# Interface changes in an antibody Fv against bacterial HPr

A methionine sits at the middle of the site considered here, on a helix of HPr, the phosphocarrier protein of the bacterial phosphotransferase system. The binder is an antibody Fv. All structures and binding outcomes described below come from computation, not from measurement.

Target sequence: MTTEKILLASVNDVKDFVSAVTTANCDIDIAADRYVIDAKSIMGIFSLDLSKPLELRINSSDANEVDAVRQKISKFIIKD

Starting design: VH: QVQLVESGPGRVKPSQTLSLTCTVSGDSSSSRRDAWNWIRQPAGKELEWIGRIFDRTGPVYNPSLKSRVTISVDRSKNEFSLTLNSVTAADTAVYFCGRWNDWKLSDYWGQGTLVTVSS VL: AIQMTQSPSTLSASVGDRVTITCRASQDISLLLAWYQQKPGKAPKLLIYDASTLQSGVPTRFSGSGSGTEFTLTISSLQPDDFASYYCQQIGRYTTFGRGTKVEIK

Structure prediction before any mutation:
């Protein structure tokens, strides 16, 4: 399992993010506070507090698959 | 094949609590990506979204109603409910429940139930 | 909250007419807009989601366009079954409907 810290600051960010992760074959989750939701679910994402950074969890052991997802969502990834 | 049926009293007195239940039946199992909604429509007026409950995140409410509304789910009975406190005549409307699928944004609505607030 | 300004409020048309209904959002909602048809005494019926994607079973004379803040529902050739009220809906954390457009027989 690979984790990234992301920020989804606008409606366009959410739409673009979901479009990108939906193309992945692996399970991808978002953790926020006490909730873990399917990253491919736009209603799940809108049910989270988006003012804060979120933890993205890419559930794949295939390094090429992880890298492909990371590349597609790279503009949402943030550093500490 | 999925059917949603609203049930509850058709008349509620002012200042009391409106309570409705949506019963879900049919051959479709619920999905992690379904949102369960309450919507209302006063006669001849616009649709107003009341709130939704989504798996694993709890309910989200229309801010204009948040202080008076509670939505909950009983997964063992495949039901979800609406409670609206301190009703007035302005709360008279047809109340719909709905299941909105993430990938198609809306899929099923109940037929609606009229609730009249009067003494 | 995002407000939806829908116009016109009422539209008179004849069978065969091209009908255009617009919705404007108070802020950018990307493509997260749906269109519904509602007949008296009935629940709304989904026509279009994601601004332009036609729901299964909806006739192809219905089409949607737009993104961001400006959206349009078009009926290319109005049929008798199309005399109804139409609503746009924005999708987000909070959901807002337009006030509706009643399409009446001329």
């Amino acid at each position: 399992m690979t984790t990234e810290k992301i920020l989804l600051a606008s409606v366009n960010d959410v739409k673009d993010f979901v479009s990108a992760v939906t193309t992945a074959n692996c399970d991808i989750d978002i953790a926020a506070d006490r909730y873990v939701i399917d990253a491919k679910s736009i209603m799940g994402i809108f049910s989270l507090d988006l003012s804060k950074p979120l933890e993205l969890r890419i559930n794949s052991s295939d390094a090429n698959e992880v890298d492909a997802v990371r590349q597609k969502i790279s503009k949402f990834i943030i550093k500490d | 094949q999925v059917q949603l049926v609203e049930s509850g009293p058709g008349r509620v007195k002012p200042s009391q609590t409106l309570s409705l239940t949506c019963t879900v039946s049919g051959d479709s199992s619920s999905s992690r990506r379904d949102a369960w909604n309450w919507i209302r429509q006063p006669a001849g007026k616009e649709l107003e979204w009341i709130g939704r409950i989504f798996d694993r995140t709890g309910p989200v409410y229309n801010p204009s109603l948040k202080s008076r509304v509670t939505i909950s789910v009983d997964r063992s009975k495949n039901e979800f409910s609406l409670t609206l406190n301190s009703v007035t005549a302005a709360d008279t409307a047809v109340y719909f429940c709905g299941r909105w699928n993430d990938w198609k944004l809306s899929d099923y609505w109940g037929q609606g139930t009229l609730v009249t607030v009067s003494s | 909250a995002i407000q939806m300004t829908q116009s016109p409020s009422t539209l008179s048309a004849s069978v065969g007419d091209r009908v255009t209904i617009t919705c404007r959002a108070s802020q950018d909602i990307s493509l997260l807009l749906a269109w519904y048809q509602q007949k008296p005494g009935k629940a709304p019926k989904l026509l279009i989601y994601d601004a332009s994607t036609l729901q299964s079973g909806v006739p192809t004379r219905f089409s949607g366009s737009g993104s961001g803040t400006e959206f349009t529902l078009t009926i290319s050739s109005l049929q008798p079954d199309d005399f109804a009220s139409y609503y746009c809906q924005q999708i987000g954390r909070y959901t807002t409907f337009g006030r509706g457009t009643k399409v009446e027989i001329k």

Numbering is sequential along each chain. Binder residues carry the prefix VH or VL, and unprefixed residues belong to the target.

Initially that methionine, M43, is surrounded by VH R52, VH F54, VH D102 and VL I91. VH also reaches the strand residue D38, while VL covers F46 and the helical residues V11, N12 and K15. Each candidate is made from, and compared with, the best design so far, called the reference.

## CDR-L1 and the surrounding polar contacts

The VL L32F mutant is predicted to bind the target more avidly than the starting design. Like the leucine, this CDR-L1 phenylalanine rests against V11, K15, I42 and F46, and its larger ring probably fills the patch better. The salt bridge from VL D50 to K15 and the hydrogen bond from VL R93 to the F46 backbone disappear. This candidate becomes the reference.

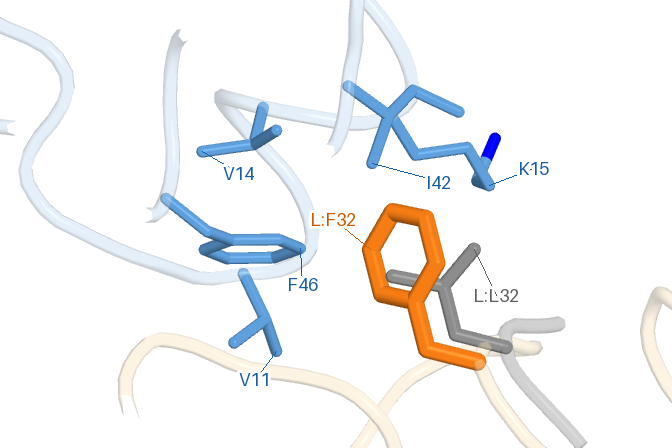
VL L32F beside target V11, K15, I42 and F46, with the old side chain gray, the new one orange and target residues blue. Here and below, any dashes link polar atoms that lie close in one sampled model; the discussion ignores those that don't recur across predictions.

The variant combining VL D28E, VL S30G and VL F32M shows greatly reduced binding in the prediction. VL positions 28 and 30 both give up hydrogen bonds to N12. Methionine keeps the ring's neighbors, though it is more flexible, and the returning VL D50 salt bridge to K15 apparently cannot compensate. The changes are discarded.

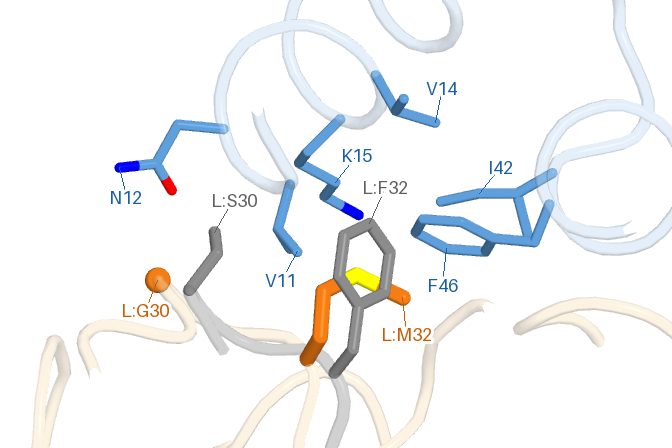
VL F32M and VL S30G near target V11, N12, K15 and F46.

With VH R33D, VL S30Y and VL R93K, the Fv is expected to bind far less tightly than the reference. It cannot be placed reliably on the target, so its contacts are unknown. The replaced residues supply, respectively, a salt bridge to D38, a hydrogen bond to N12 and bonds to the S47 and L48 backbone. Aspartate facing D38 could also introduce repulsion.

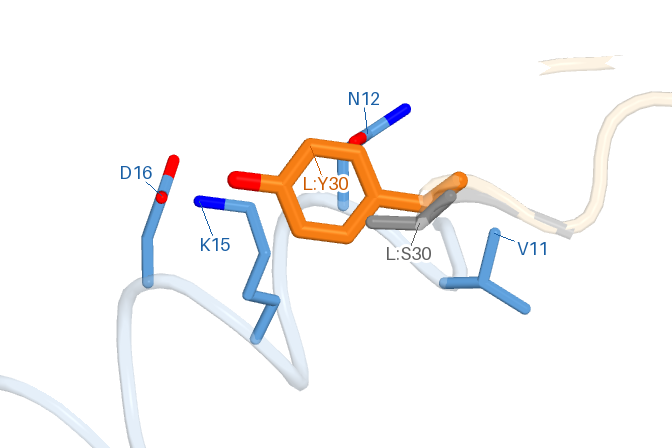
VL S30Y, laid onto the earlier design's pose, near target V11, N12, K15 and D16.

## CDR-H2 and the CDR3 loops

The computed effect of VH R52S, VH R56K and VH D102Q on binding is strongly unfavorable. Serine seems too short to replace VH R52, which lies against M43 and hydrogen-bonds to S47 and the F46 backbone. Glutamine in CDR-H3 touches S41 but loses the aspartate's bond to the I42 backbone. VH position 56 stays marginal, making the other changes likelier causes.

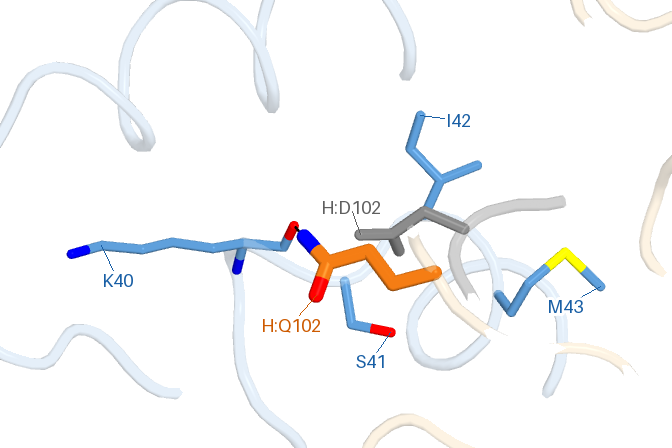
VH D102Q beside target K40, S41, I42 and M43.

The mutant carrying VL G92S and VL R93K is predicted to bind less avidly than the reference. Serine adds CDR-L3 contact with F46, but lysine drops the arginine's hydrogen bonds to the S47 and L48 backbone. The branched guanidinium group may therefore matter beyond its charge, although contacts elsewhere also lapse, including the VH R52 bond to F46.

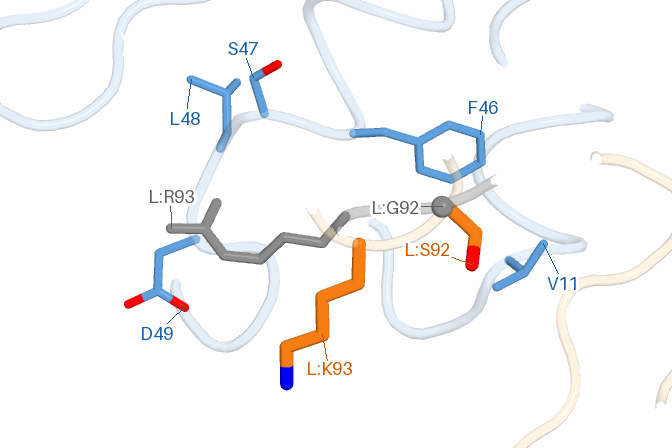
VL R93K and VL G92S near target F46, S47 and L48.

The variant with VH R56H and VH T57D shows reduced binding in the model. At the tip of CDR-H2, histidine loses the arginine's faint contact with Y35 and V36, while aspartate reaches I37 as well as Y35. Placing a carboxylate against these largely nonpolar side chains may be costly, and VH R52 again loses its bond to F46.

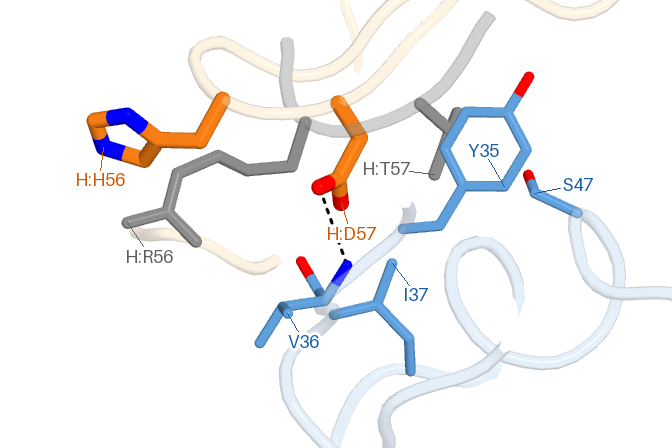
VH T57D and VH R56H near target Y35, V36 and I37.

Together, VH W103R and VL L31D are expected to make the Fv bind more tightly than the reference. VL D31 adds a salt bridge to K15, which leucine merely touches. VH R103 settles against I42, which tryptophan only grazes, but brings positive charge near K15. The new pairing plausibly outweighs that repulsion, and both changes are carried forward.

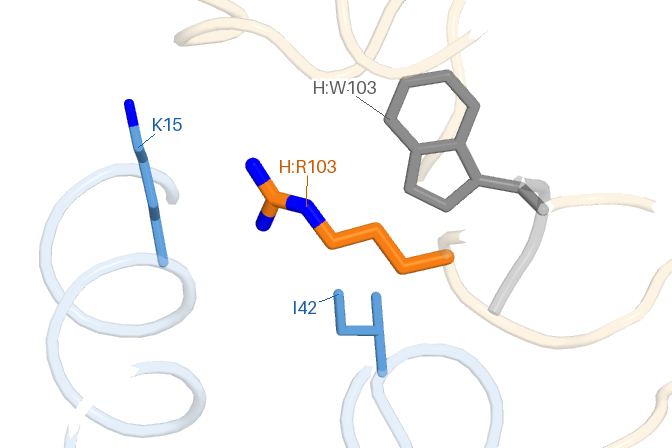
VH W103R beside target K15 and I42.

## The M43 helix and its flanks

VH A35V, VH F54T and VL G92V together have essentially no computed effect on binding. Threonine gives up the ring's contact with M43 and G44, whereas VH V35 stays on M43 and VL V92 meets V11 and F46. VH R32 also gains a salt bridge to D38. Gains and losses may cancel, and the reference stands.

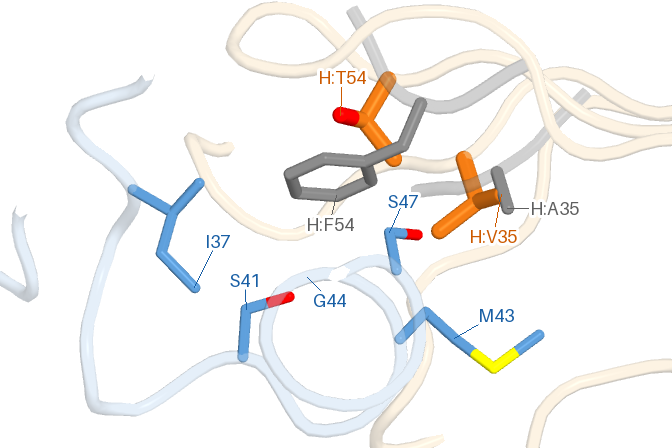
VH F54T and VH A35V near target S41, M43 and G44.

The mutant bearing VH F54I, VL D28N and VL D31T is predicted to bind about as avidly as the reference. Isoleucine still covers M43 and G44, and asparagine still bonds to N12. Threonine replaces the K15 salt bridge with a hydrogen bond, and VL D50 takes over the charge pairing, perhaps offsetting bonds lost by VH D102. The changes are not retained.

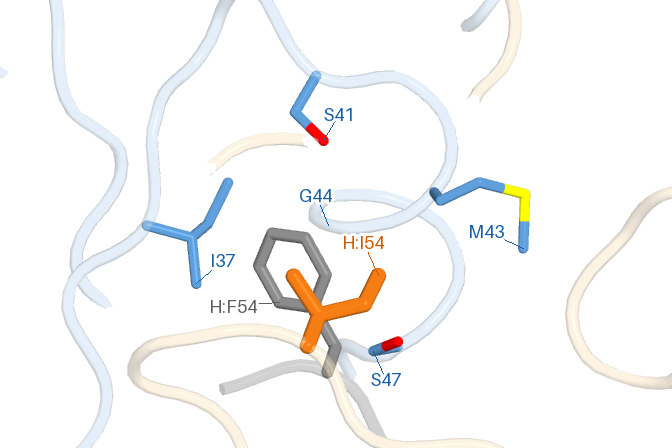
VH F54I near target S41, M43 and G44.

The variant combining VH R32N, VH R33L and VL D28N shows sharply reduced predicted binding. Leucine stays against S41 but cannot form the salt bridge to D38, and VH N32 makes no lasting contact. VL N28 keeps its bond to N12, though VL S30 loses its own. Since the preceding candidate accommodates VL D28N, leaving D38 without a CDR-H1 partner is the likelier cause.

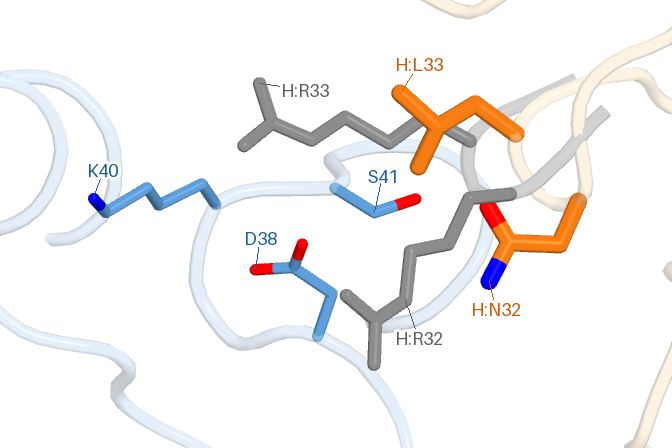
VH R33L and VH R32N near target D38, K40 and S41.

The VL F32I variant is expected to bind much less tightly than the reference. Isoleucine keeps V11 and F46 but no longer reaches K15 or I42, and a new contact between VL I91 and M43 does not make up the difference. This isolated change suggests that hydrophobicity is insufficient here without the reach to span the patch.

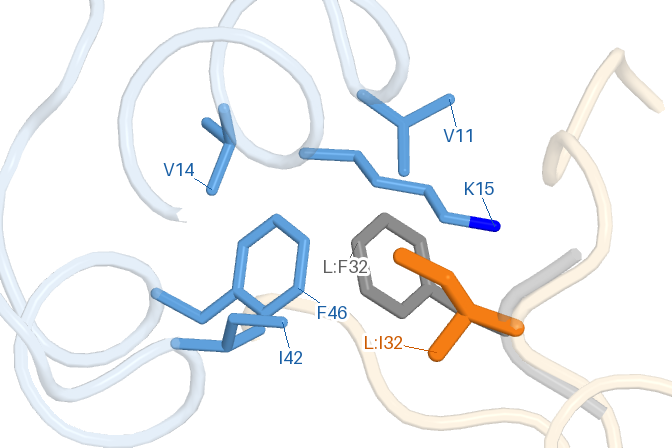
VL F32I among target V11, K15, I42 and F46.

## The strand from Y35 to D38

The modelled effect of VH F54L with VH G58P on binding is favorable. Leucine keeps M43 while releasing G44, and VL I91 also closes on M43. Proline lies against Y35, which glycine hardly reaches, and may stiffen CDR-H2. Meanwhile VH A35 leaves M43 and VH T57 leaves Y35. Neither change can be credited alone, and both enter the reference.

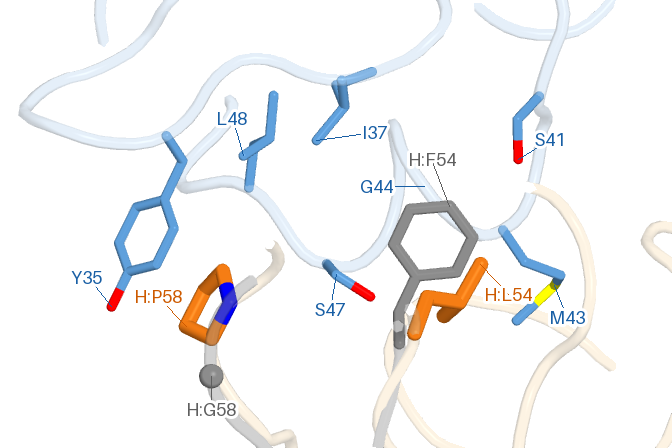
VH F54L and VH G58P near target Y35, M43 and G44.

The mutant with VH R33H, VH W36L and VH R56G is predicted to bind more avidly than the reference. Histidine exchanges the D38 salt bridge for a hydrogen bond and touches K40 as well as S41. Glycine replaces a loosely engaged arginine and bonds to V36, backbone to backbone, while VH R32 gains a bond to the I37 backbone. VH position 36 stays out of contact. A closer fit along the strand may explain the gain, and all three changes are kept.

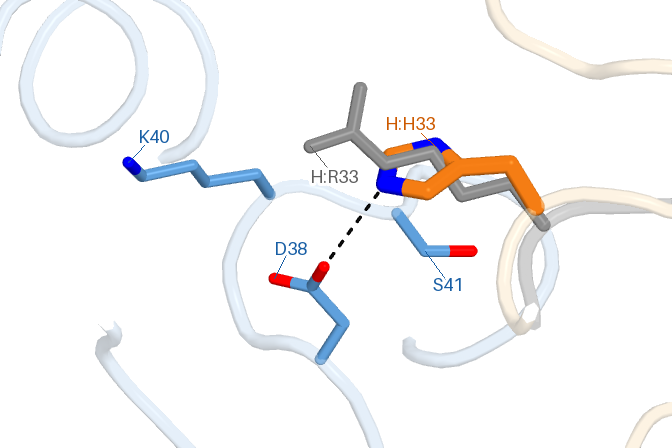
VH R33H beside target D38, K40 and S41.

The VH G56T variant shows reduced binding in the model. The backbone bond to V36 disappears, and both VH R32 and VH T57 lose contact with I37. Glycine probably permits a loop conformation, or a close approach to the strand, that branched threonine hinders.

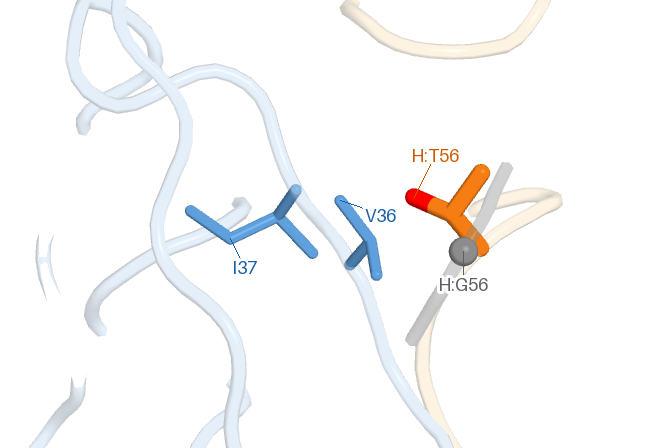
VH G56T beside target V36 and I37.

The candidate carrying VH R32I and VH G56S is expected to bind less tightly than the reference. Isoleucine forfeits the arginine's salt bridge to D29, its bond to the I37 backbone and its packing against I37 and D38. Serine, like threonine, fails to keep the V36 bond, suggesting that even a small side chain interferes.

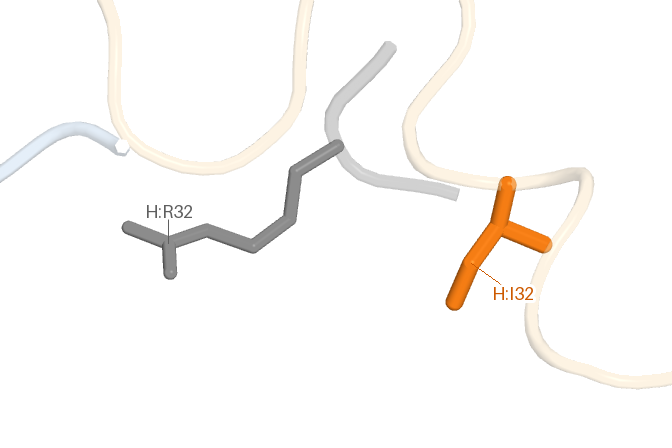
VH R32I, with the old binder laid onto the new pose and no target residue near enough to be drawn.

## The helical surfaces facing CDR-H3 and VL

The computed effect of VH D102E with VL I29V on binding is unfavorable. Glutamate retains the bonds to the I42 and M43 backbone but loses the one to S41, and the VH G56 bond to V36 also breaks. VL position 29 only brushes V11 in either form, so the longer acid is the likelier source of disturbance.

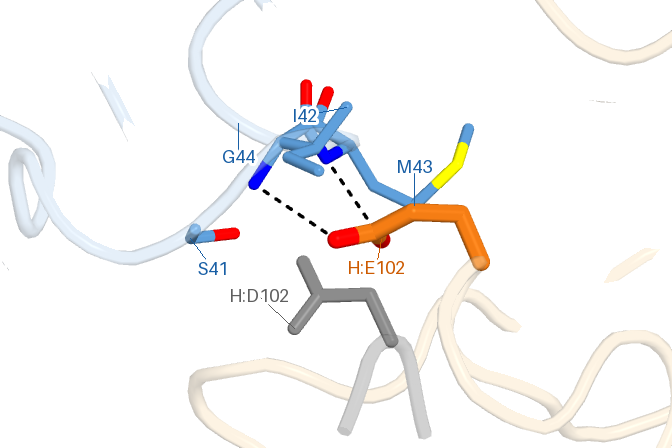
VH D102E beside target S41, I42 and M43.

The mutant with VL S30Q and VL G92F is predicted to bind far less avidly than the reference. Glutamine trades the serine's V11 contact for hydrogen bonds to N12 and K15, and phenylalanine meets V11 and F46 where glycine makes little contact. However, VL D28 loses its bond to N12 and VL R93 its bond to S47. Crowding is possible, but the contacts do not explain so large a decline.

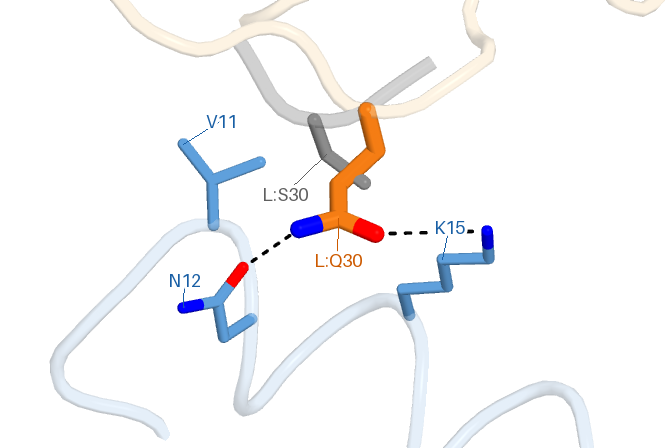
VL S30Q near target V11, N12 and K15.

The VL I29V variant shows essentially unchanged predicted binding. Both side chains merely skim V11, and the change is not adopted. Its neutrality points to VH D102E as the cause of the loss when the two are combined.

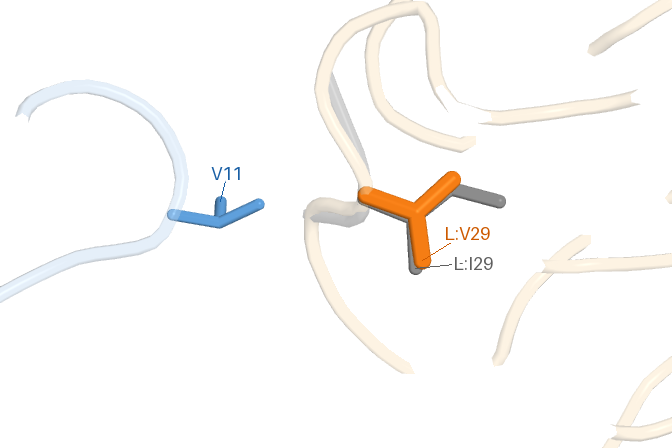
VL I29V near target V11.

## The interface as a whole

The best design overall carries VH R33H, VH W36L, VH F54L, VH R56G, VH G58P, VH W103R, VL L31D and VL L32F. It is predicted to bind far better than the starting design, and its interface is modelled with confidence.

Final design: VH: QVQLVESGPGRVKPSQTLSLTCTVSGDSSSSRHDALNWIRQPAGKELEWIGRILDGTPPVYNPSLKSRVTISVDRSKNEFSLTLNSVTAADTAVYFCGRWNDRKLSDYWGQGTLVTVSS VL: AIQMTQSPSTLSASVGDRVTITCRASQDISDFLAWYQQKPGKAPKLLIYDASTLQSGVPTRFSGSGSGTEFTLTISSLQPDDFASYYCQQIGRYTTFGRGTKVEIK

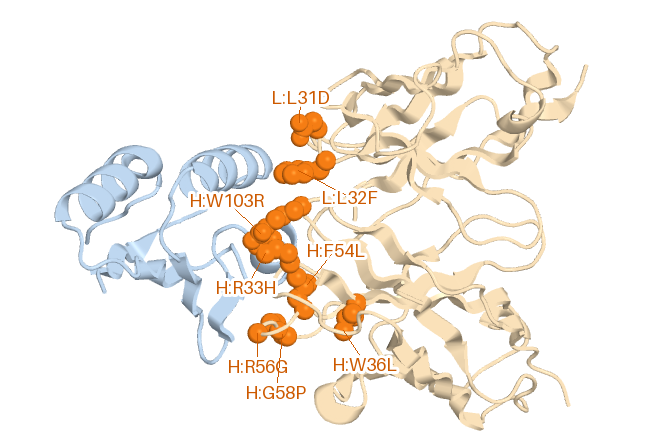
The final complex, with the target pale blue, the binder pale orange and side chains that differ from the start as orange spheres.

The predictions favor a nonpolar center ringed by well-placed polar groups. An aromatic ring at VL 32 spans V11, K15, I42 and F46, while VH L54, VL I91 and VH R52 enclose M43; VH 54 appears fairly tolerant of substitution. Aspartate at VH 102 suits S41 and the adjoining backbone, and arginines at VH 52 and VL 93 donate hydrogen bonds around S47.

Along the strand, the favored arrangement has glycine at VH 56, proline at VH 58, arginine at VH 32 and a polar partner for D38, such as histidine, at VH 33. On the opposite flank, it has a hydrogen-bonding residue at VL 28 for N12 and an acid near K15.

The predictions argue against isoleucine at VL 32, a longer acid at VH 102 and a side chain at VH 56. With less certainty, because the changes come in groups, they also disfavor leaving D38 or N12 without a partner, placing an acid at VH 57, and adding bulk at VL 30 and VL 92 together.